# Nanobody design review: a DUF4440 domain-containing protein

The target is a DUF4440 domain-containing protein from Methylophilaceae.

Target sequence: MTNSDFNAVATQLNQAWDAAFNVKDHAQVVSFYDDEATVLPAGAGQVNGKDALLTFWQGAIASGIVDHKLELIHAEADGNLAFQRGHWSAAVVNAEGQRQSFSGNVHLLYRKQADGNWKLLSHIWN

Starting nanobody, numbered sequentially along the chain: QVQLVESGGGLVQAGGSLRLSCAVSGRTSDNQPMGWFRQAPGKEREFVATINPLGGLTLYADSVKGRFTISRDTAKNMVFLQMNSLKIEDTALYYCAVSGPDGGRLSVSPGRYAYWGQGTQVTVSS

Predicted complex (target, then binder):
């Protein structure tokens, strides 16, 4: 797969991930992850495996994170591994209804599955 | 049963710094925000800072923005408050708190916090 091909794939994966998160479907969000995935959140400990990921993303939605958006900067694939460098943004609505915006950098590592689909193996942001 | 123990208070000159620590023990969930509140003599308990247990998300009272930093050590189950550029009006009993189990959103309201420490005294002198 060429670099231009994976940029299109990563863009579609970003859109699907954002759509699932923004409709508050944490199970669908976790379906994008490899069984061996690790999430490395800013300022928190790492999250390993699908059971922990379900709890983590459910908690992120419950904390009031909304309007999540992943923006691709660059993506490449080589064999069965691929990565993206990107920018993320979101807002948080607190318990009193006040809104605050956040953004940062994100790196996503993908592994190709037996069915040809790509799943997130590593997900880190700052 | 959740228990909170604050430490690090004391007497400090205006312009100085202190770091408060809060050791959290017992069962909490990942969607229970943690925070610092303070109470000066003759005043109501007021919000200082709060942090999402998933890390990275913080809110501060306007009176402390730019001077105080809340942080968390997830591995040690500790919450910290770094207080710089201390003022006489920062004199208060400082409490660590954890939100109730049904609250995932950050909150500035003491009523959303179910578990409280005994407090640590901070006295700022001229």
């Amino acid at each position: 797969m060429t670099n231009s091909d994976f940029n299109a794939v990563a863009t579609q994966l970003n859109q699907a991930w954002d759509a699932a998160f923004n409709v508050k479907d944490h199970a669908q969000v976790v379906s994008f992850y490899d069984d061996e995935a690790t999430v490395l959140p800013a300022g928190a400990g790492q999250v390993n495996g699908k059971d922990a990921l379900l709890t983590f993303w459910q908690g992120a939605i419950a904390s009031g994170i909304v309007d999540h958006k992943l923006e691709l900067i660059h993506a490449e694939a080589d064999g069965n591994l691929a990565f993206q460098r990107g920018h993320w943004s979101a807002a948080v609505v607190n318990a009193e209804g006040q809104r605050q915006s956040f953004s940062g950098n994100v790196h996503l590592l993908y592994r190709k599955q037996a069915d040809g689909n790509w799943k997130l193996l590593s997900h880190i942001w700052n | 049963q959740v228990q909170l123990v604050e430490s690090g208070g004391g007497l400090v000159q205006a312009g100085g710094s202190l770091r408060l620590s809060c050791a959290v023990s017992g069962r909490t969930s990942d969607n229970q925000p943690m925070g610092w509140f303070r109470q000066a003599p003759g005043k109501e308990r007021e919000f200082v800072a709060t942090i999402n247990p998933l890390g990275g998300l913080t809110l501060y009272a306007d009176s402390v923005k730019g001077r105080f930093t809340i942080s968390r050590d997830t591995a040690k189950n500790m919450v910290f408050l770094q207080m710089n550029s201390l003022k006489i009006e920062d004199t208060a009993l400082y409490y660590c708190a954890v939100s109730g189990p049904d609250g995932g959103r950050l909150s500035v309201s003491p009523g959303r916090y179910a578990y409280w420490g005994q407090g640590t005294q901070v006295t700022v002198s001229s």

All structures and binding outcomes here are computed predictions, not experimental measurements.

## Trial 1: L54F+L106D

Binder L54, in CDR2, rests on target helix residues F56 and G59, while L106, in CDR3, shares a backbone hydrogen bond with target A95. Were the binder to take on L54F+L106D, the predicted result would be a large loss of binding. No reliable pose emerges, so the starting design remains the template. Either the bulkier ring or the new charge could be responsible.

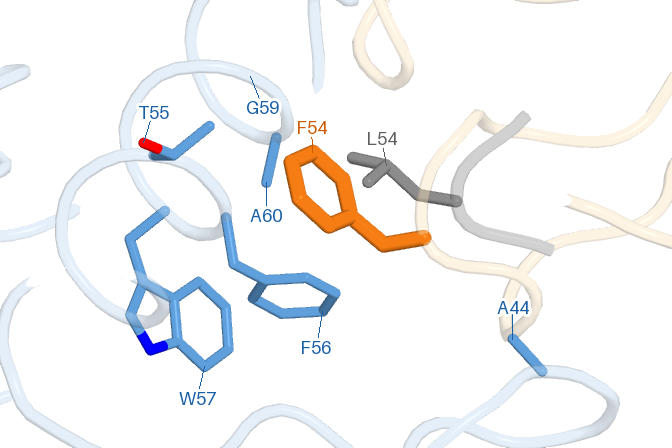
L54F near target F56, G59 and A60, with the old side chain gray, the new one orange and target residues blue. Only one of the repeated predictions is pictured each time, with dashes for its possible hydrogen bonds; the text follows the consensus of the predictions, so the two can differ.

## Trial 2: G103Q+R112K

In CDR3, G103 has no steady target contact and R112 lies against target A95. G103Q+R112K merits a look because it improves predicted binding, and it becomes the template. K112 keeps the A95 contact and Q103 only grazes that residue, so the contacts do little to explain the gain.

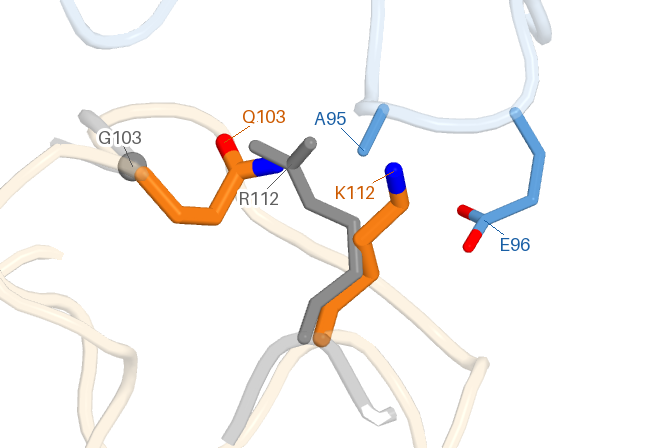
G103Q+R112K beside target A95 and E96.

## Trial 3: V108T

Binder V108 leans on target loop residue E96 and hydrogen-bonds to it through the backbone. Judged against the template, V108T confers essentially no change in predicted binding and is not kept. The backbone bond survives, but the packing and binder S109's side-chain bond to E96 disappear, suggesting that both are dispensable.

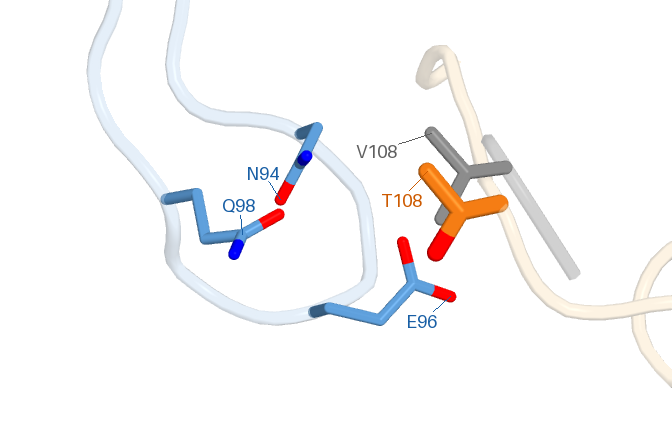
V108T beside target N94, E96 and Q98.

## Trial 4: T58Y+L106S

Binder T58 brushes target strand residues Q100 and F102, and L106 bonds to target A95 backbone to backbone. T58Y+L106S is predicted to strongly disfavor complex formation and is dropped. The binder cannot be placed reliably. Tyrosine may crowd the strand, or serine may remove useful nonpolar bulk.

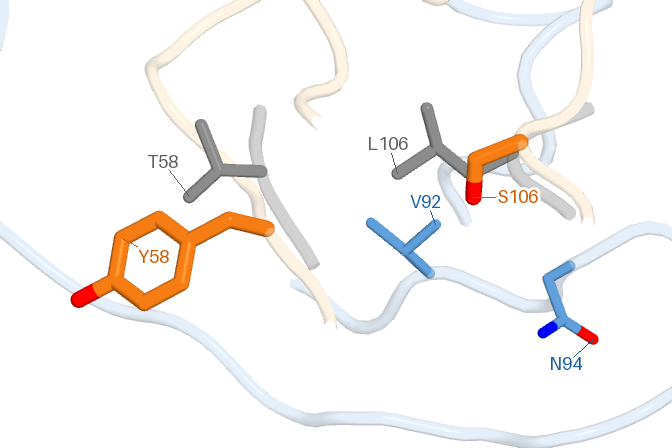
T58Y+L106S with target V92 and N94.

## Trial 5: R105V

Binder R105 stretches across target S63, G64, N94 and A95 and hydrogen-bonds to the backbone of target V93. Predicted affinity for the R105V variant goes down sharply, so arginine stays. Valine retains only N94 and A95, and binder K112 loses its A95 contact. A short, branched side chain probably cannot bridge the two target segments.

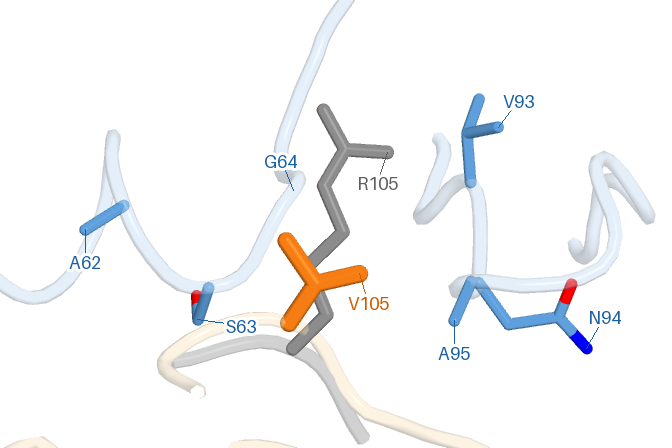
R105V among target S63, G64, V93, N94 and A95.

## Trial 6: L59F+V108F

Binder L59 lightly contacts target N94 and Q100, while V108 sits against target E96. Basically, L59F+V108F pushes predicted binding downward, and the template stands. F59 meets target V92, N94, Q98 and Q100, and F108 adds Q98, but binder K112 comes off target A95. The rings may gain their contacts at the cost of shifting CDR3.

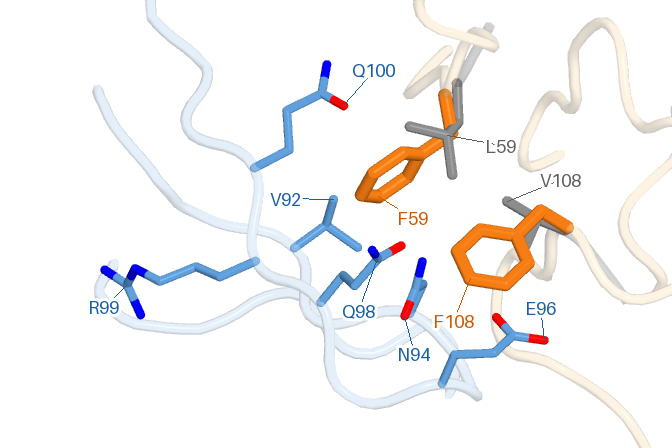
L59F+V108F with target V92, N94, E96, Q98 and Q100.

## Trial 7: T58S+S107R

Binder T58 skims target Q100 and F102, and S107 hydrogen-bonds to target E96. Were the binder to adopt T58S+S107R, a large loss of binding would be expected, so neither is kept. There is no dependable pose. Arginine complements the charge of E96 but may be too long for serine's place, though T58S could also contribute.

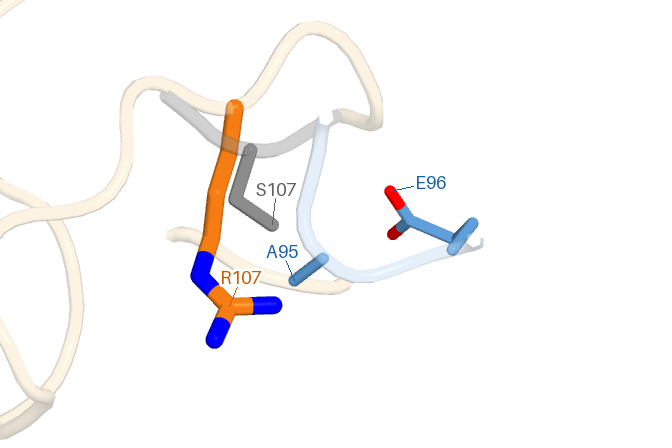
S107R beside target A95 and E96.

## Trial 8: S109P

Binder S109 hydrogen-bonds to target E96 through both backbone and side chain. S109P is notable because it severely impairs predicted binding, and it is discarded. The modelled complex is uncertain, but proline lacks an amide hydrogen and restricts the backbone, so it plausibly breaks the loop's hold on E96.

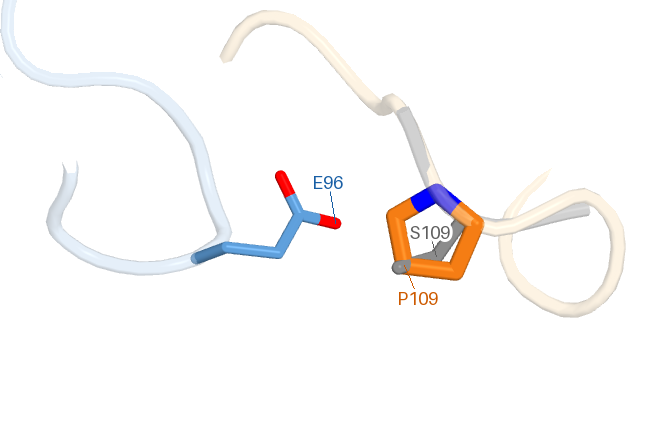
S109P, laid onto the template's pose, beside target E96.

## Trial 9: R105F

Binder R105 links target S63 and G64 with the stretch from V93 to A95. Judged against the template, R105F confers greatly diminished predicted binding and is set aside. No trustworthy pose results. Phenylalanine offers bulk without a charge or a side-chain hydrogen-bond donor, which suggests that size alone is insufficient.

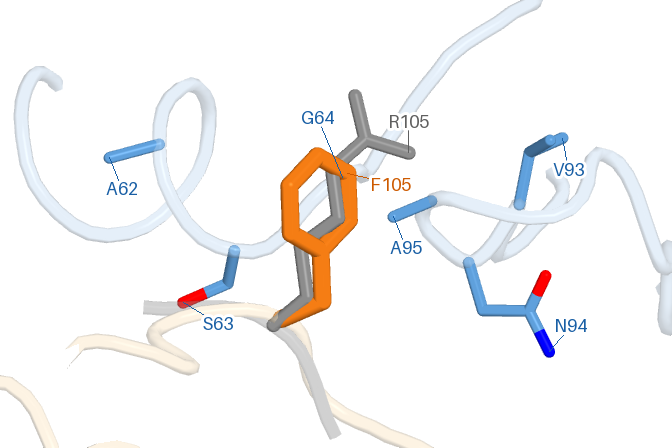
R105F among target S63, G64, V93 and A95.

## Trial 10: G55A+L106G

Binder G55 grazes target P41, A42, F56 and W125, while L106 pairs with the backbone of target A95. G55A+L106G is expected to strongly disfavor complex formation, leaving the template unchanged. The binder finds no convincing placement. Glycine at 106 may loosen CDR3, although its effect cannot be separated from that of G55A.

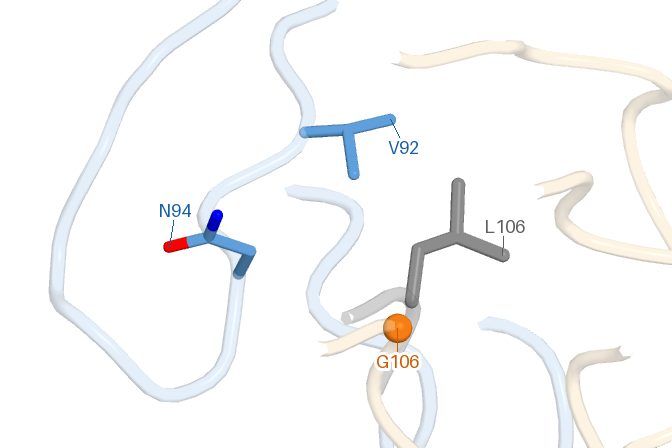
L106G near target V92 and N94.

## Trial 11: L59R+Q103A

Both binder residues make only glancing contacts, L59 with target N94 and Q100, and Q103 with target A95. Predicted affinity for the L59R+Q103A variant falls steeply, and neither mutation is retained. The pose is unreliable, and the light original contacts do not explain so large a loss. One possibility is that a charge fits poorly at 59.

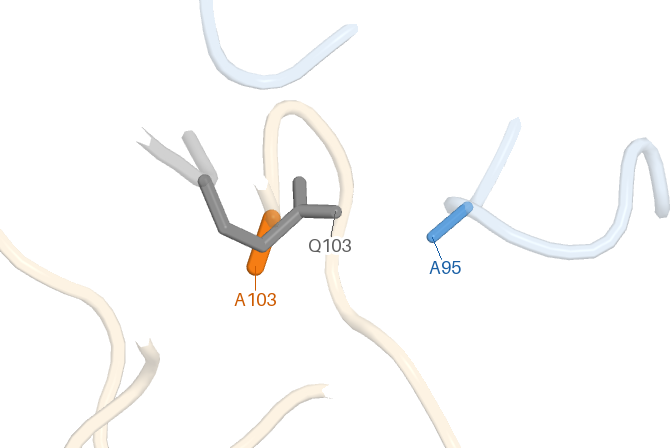
Q103A, laid onto the template's pose, near target A95.

## Trial 12: R105T

Binder R105 reaches the backbone of target V93 while lying across S63, G64, N94 and A95. In short, R105T pushes predicted binding far downward, so arginine remains. No clear pose is found. Threonine can donate a hydrogen bond, but it probably lacks the necessary reach, and it carries no charge.

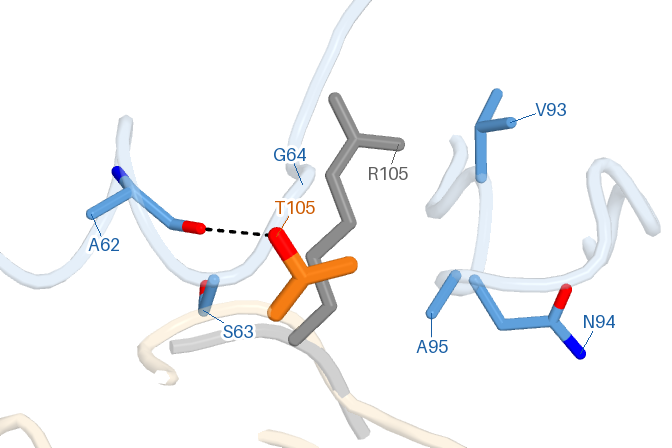
R105T among target S63, G64, V93 and N94.

## Trial 13: L106M

Binder L106 holds target A95 through a bond between their backbones. Were the binder to take on L106M, the result would be an improvement in predicted binding, and this variant becomes the template. The backbone bond persists, while binder S109's side-chain bond to target E96 lapses. These contacts do not explain the gain, though flexible, nonpolar methionine may fit better near target V92.

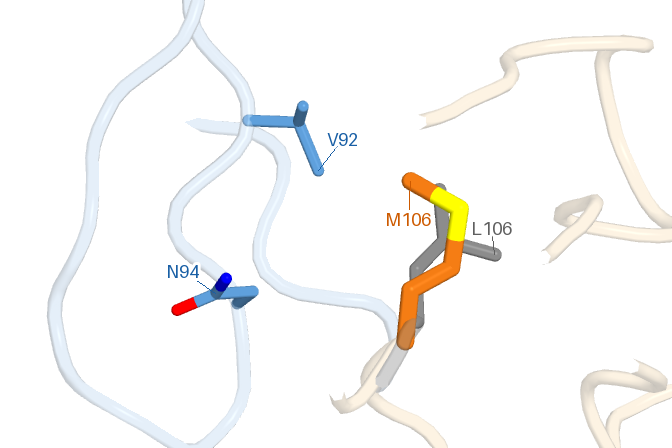
L106M near target V92 and N94.

## Trial 14: G111E

Binder G111, in CDR3, makes no lasting target contact. G111E is of interest because it hardly moves predicted binding, and it is not carried forward. Binder S109 regains its side-chain bond to target E96, but E111 finds no steady partner, so its charge probably lies outside the interface.

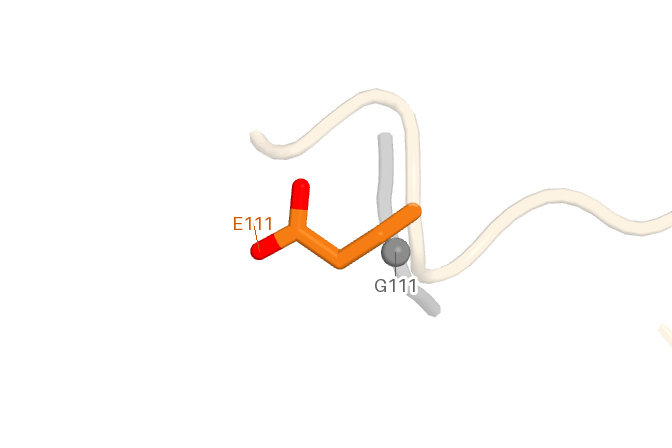
G111E, with no target residue close enough to draw.

## Trial 15: G55V+G104R

Binder G55 just reaches target A42, and G104 brushes target helix residues A62 and S63. Judged against the template, G55V+G104R confers improved predicted binding, and both mutations are carried forward. V55 nestles against target F56 and I65, and R104 rests on target A62. Both plausibly cover nonpolar surface that glycine leaves open, so either could account for the gain.

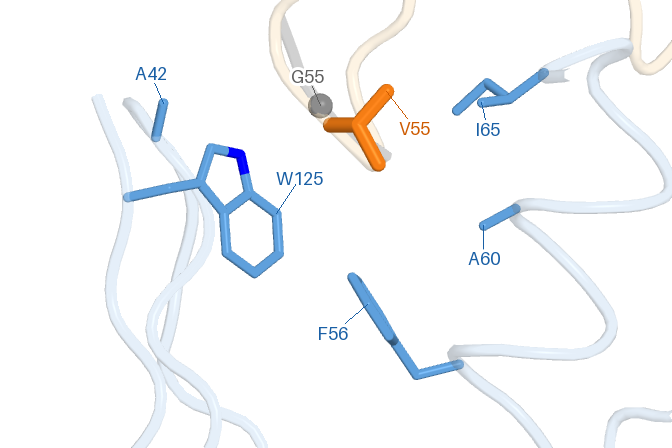
G55V among target A42, F56, I65 and W125.

## Trial 16: V108T

In the updated template, V108 still lies against target E96 and bonds to it through the backbone. V108T likely leaves modelled complex formation unaffected, and valine stays. Threonine keeps the backbone bond and trades the packing for a side-chain hydrogen bond to E96, apparently an even exchange.

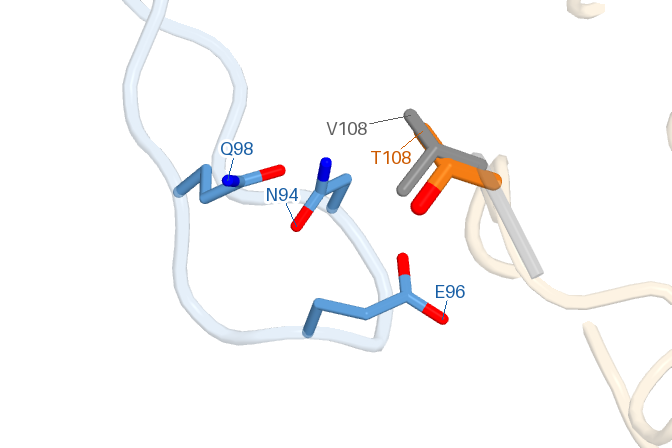
V108T with target N94, E96 and Q98.

## The resulting design

The best design is the template from trial 15, carrying G55V+G103Q+G104R+L106M+R112K. It is predicted to bind far better than the start, with a confidently modelled interface.

Final sequence: QVQLVESGGGLVQAGGSLRLSCAVSGRTSDNQPMGWFRQAPGKEREFVATINPLVGLTLYADSVKGRFTISRDTAKNMVFLQMNSLKIEDTALYYCAVSGPDQRRMSVSPGKYAYWGQGTQVTVSS

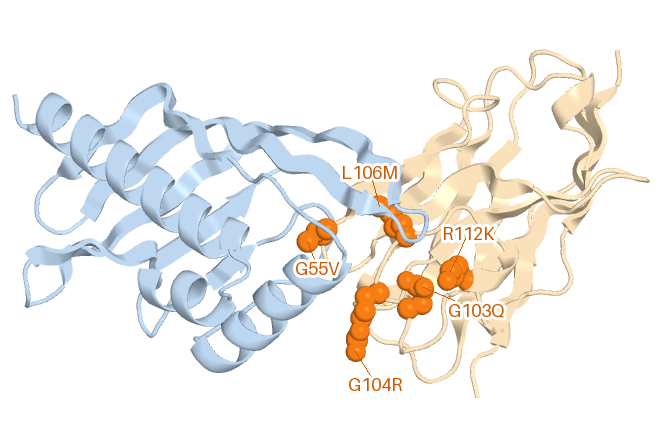
The whole final complex, with the target pale blue, the binder pale orange and side chains that differ from the start as orange spheres.

## What this target wants

The predictions favor a CDR3 that grips the target from V92 to E96. Binder position 105 needs arginine's apparent combination of reach and hydrogen bonding. Methionine suits 106, contacting target V92 in the final design while its backbone pairs with A95. Binder S107 and the backbones of 108 and 109 hold target E96, with valine or threonine acceptable at 108. Binder R104 and K112 flank this grip on target A62 and A95.

In CDR2, the predictions favor aliphatic side chains at 54, 55 and 57, which together cover target F56, G59, A60, I65 and F102. Binder N52 adds a hydrogen bond to target S63, and L59 rests on target Q100.

They argue against valine, phenylalanine or threonine at binder 105 and proline at 109. Small or charged residues at 106, arginine at 59 or 107, and aromatics at 54, 58, 59 or 108 are also suspect, although each appears only alongside a second mutation.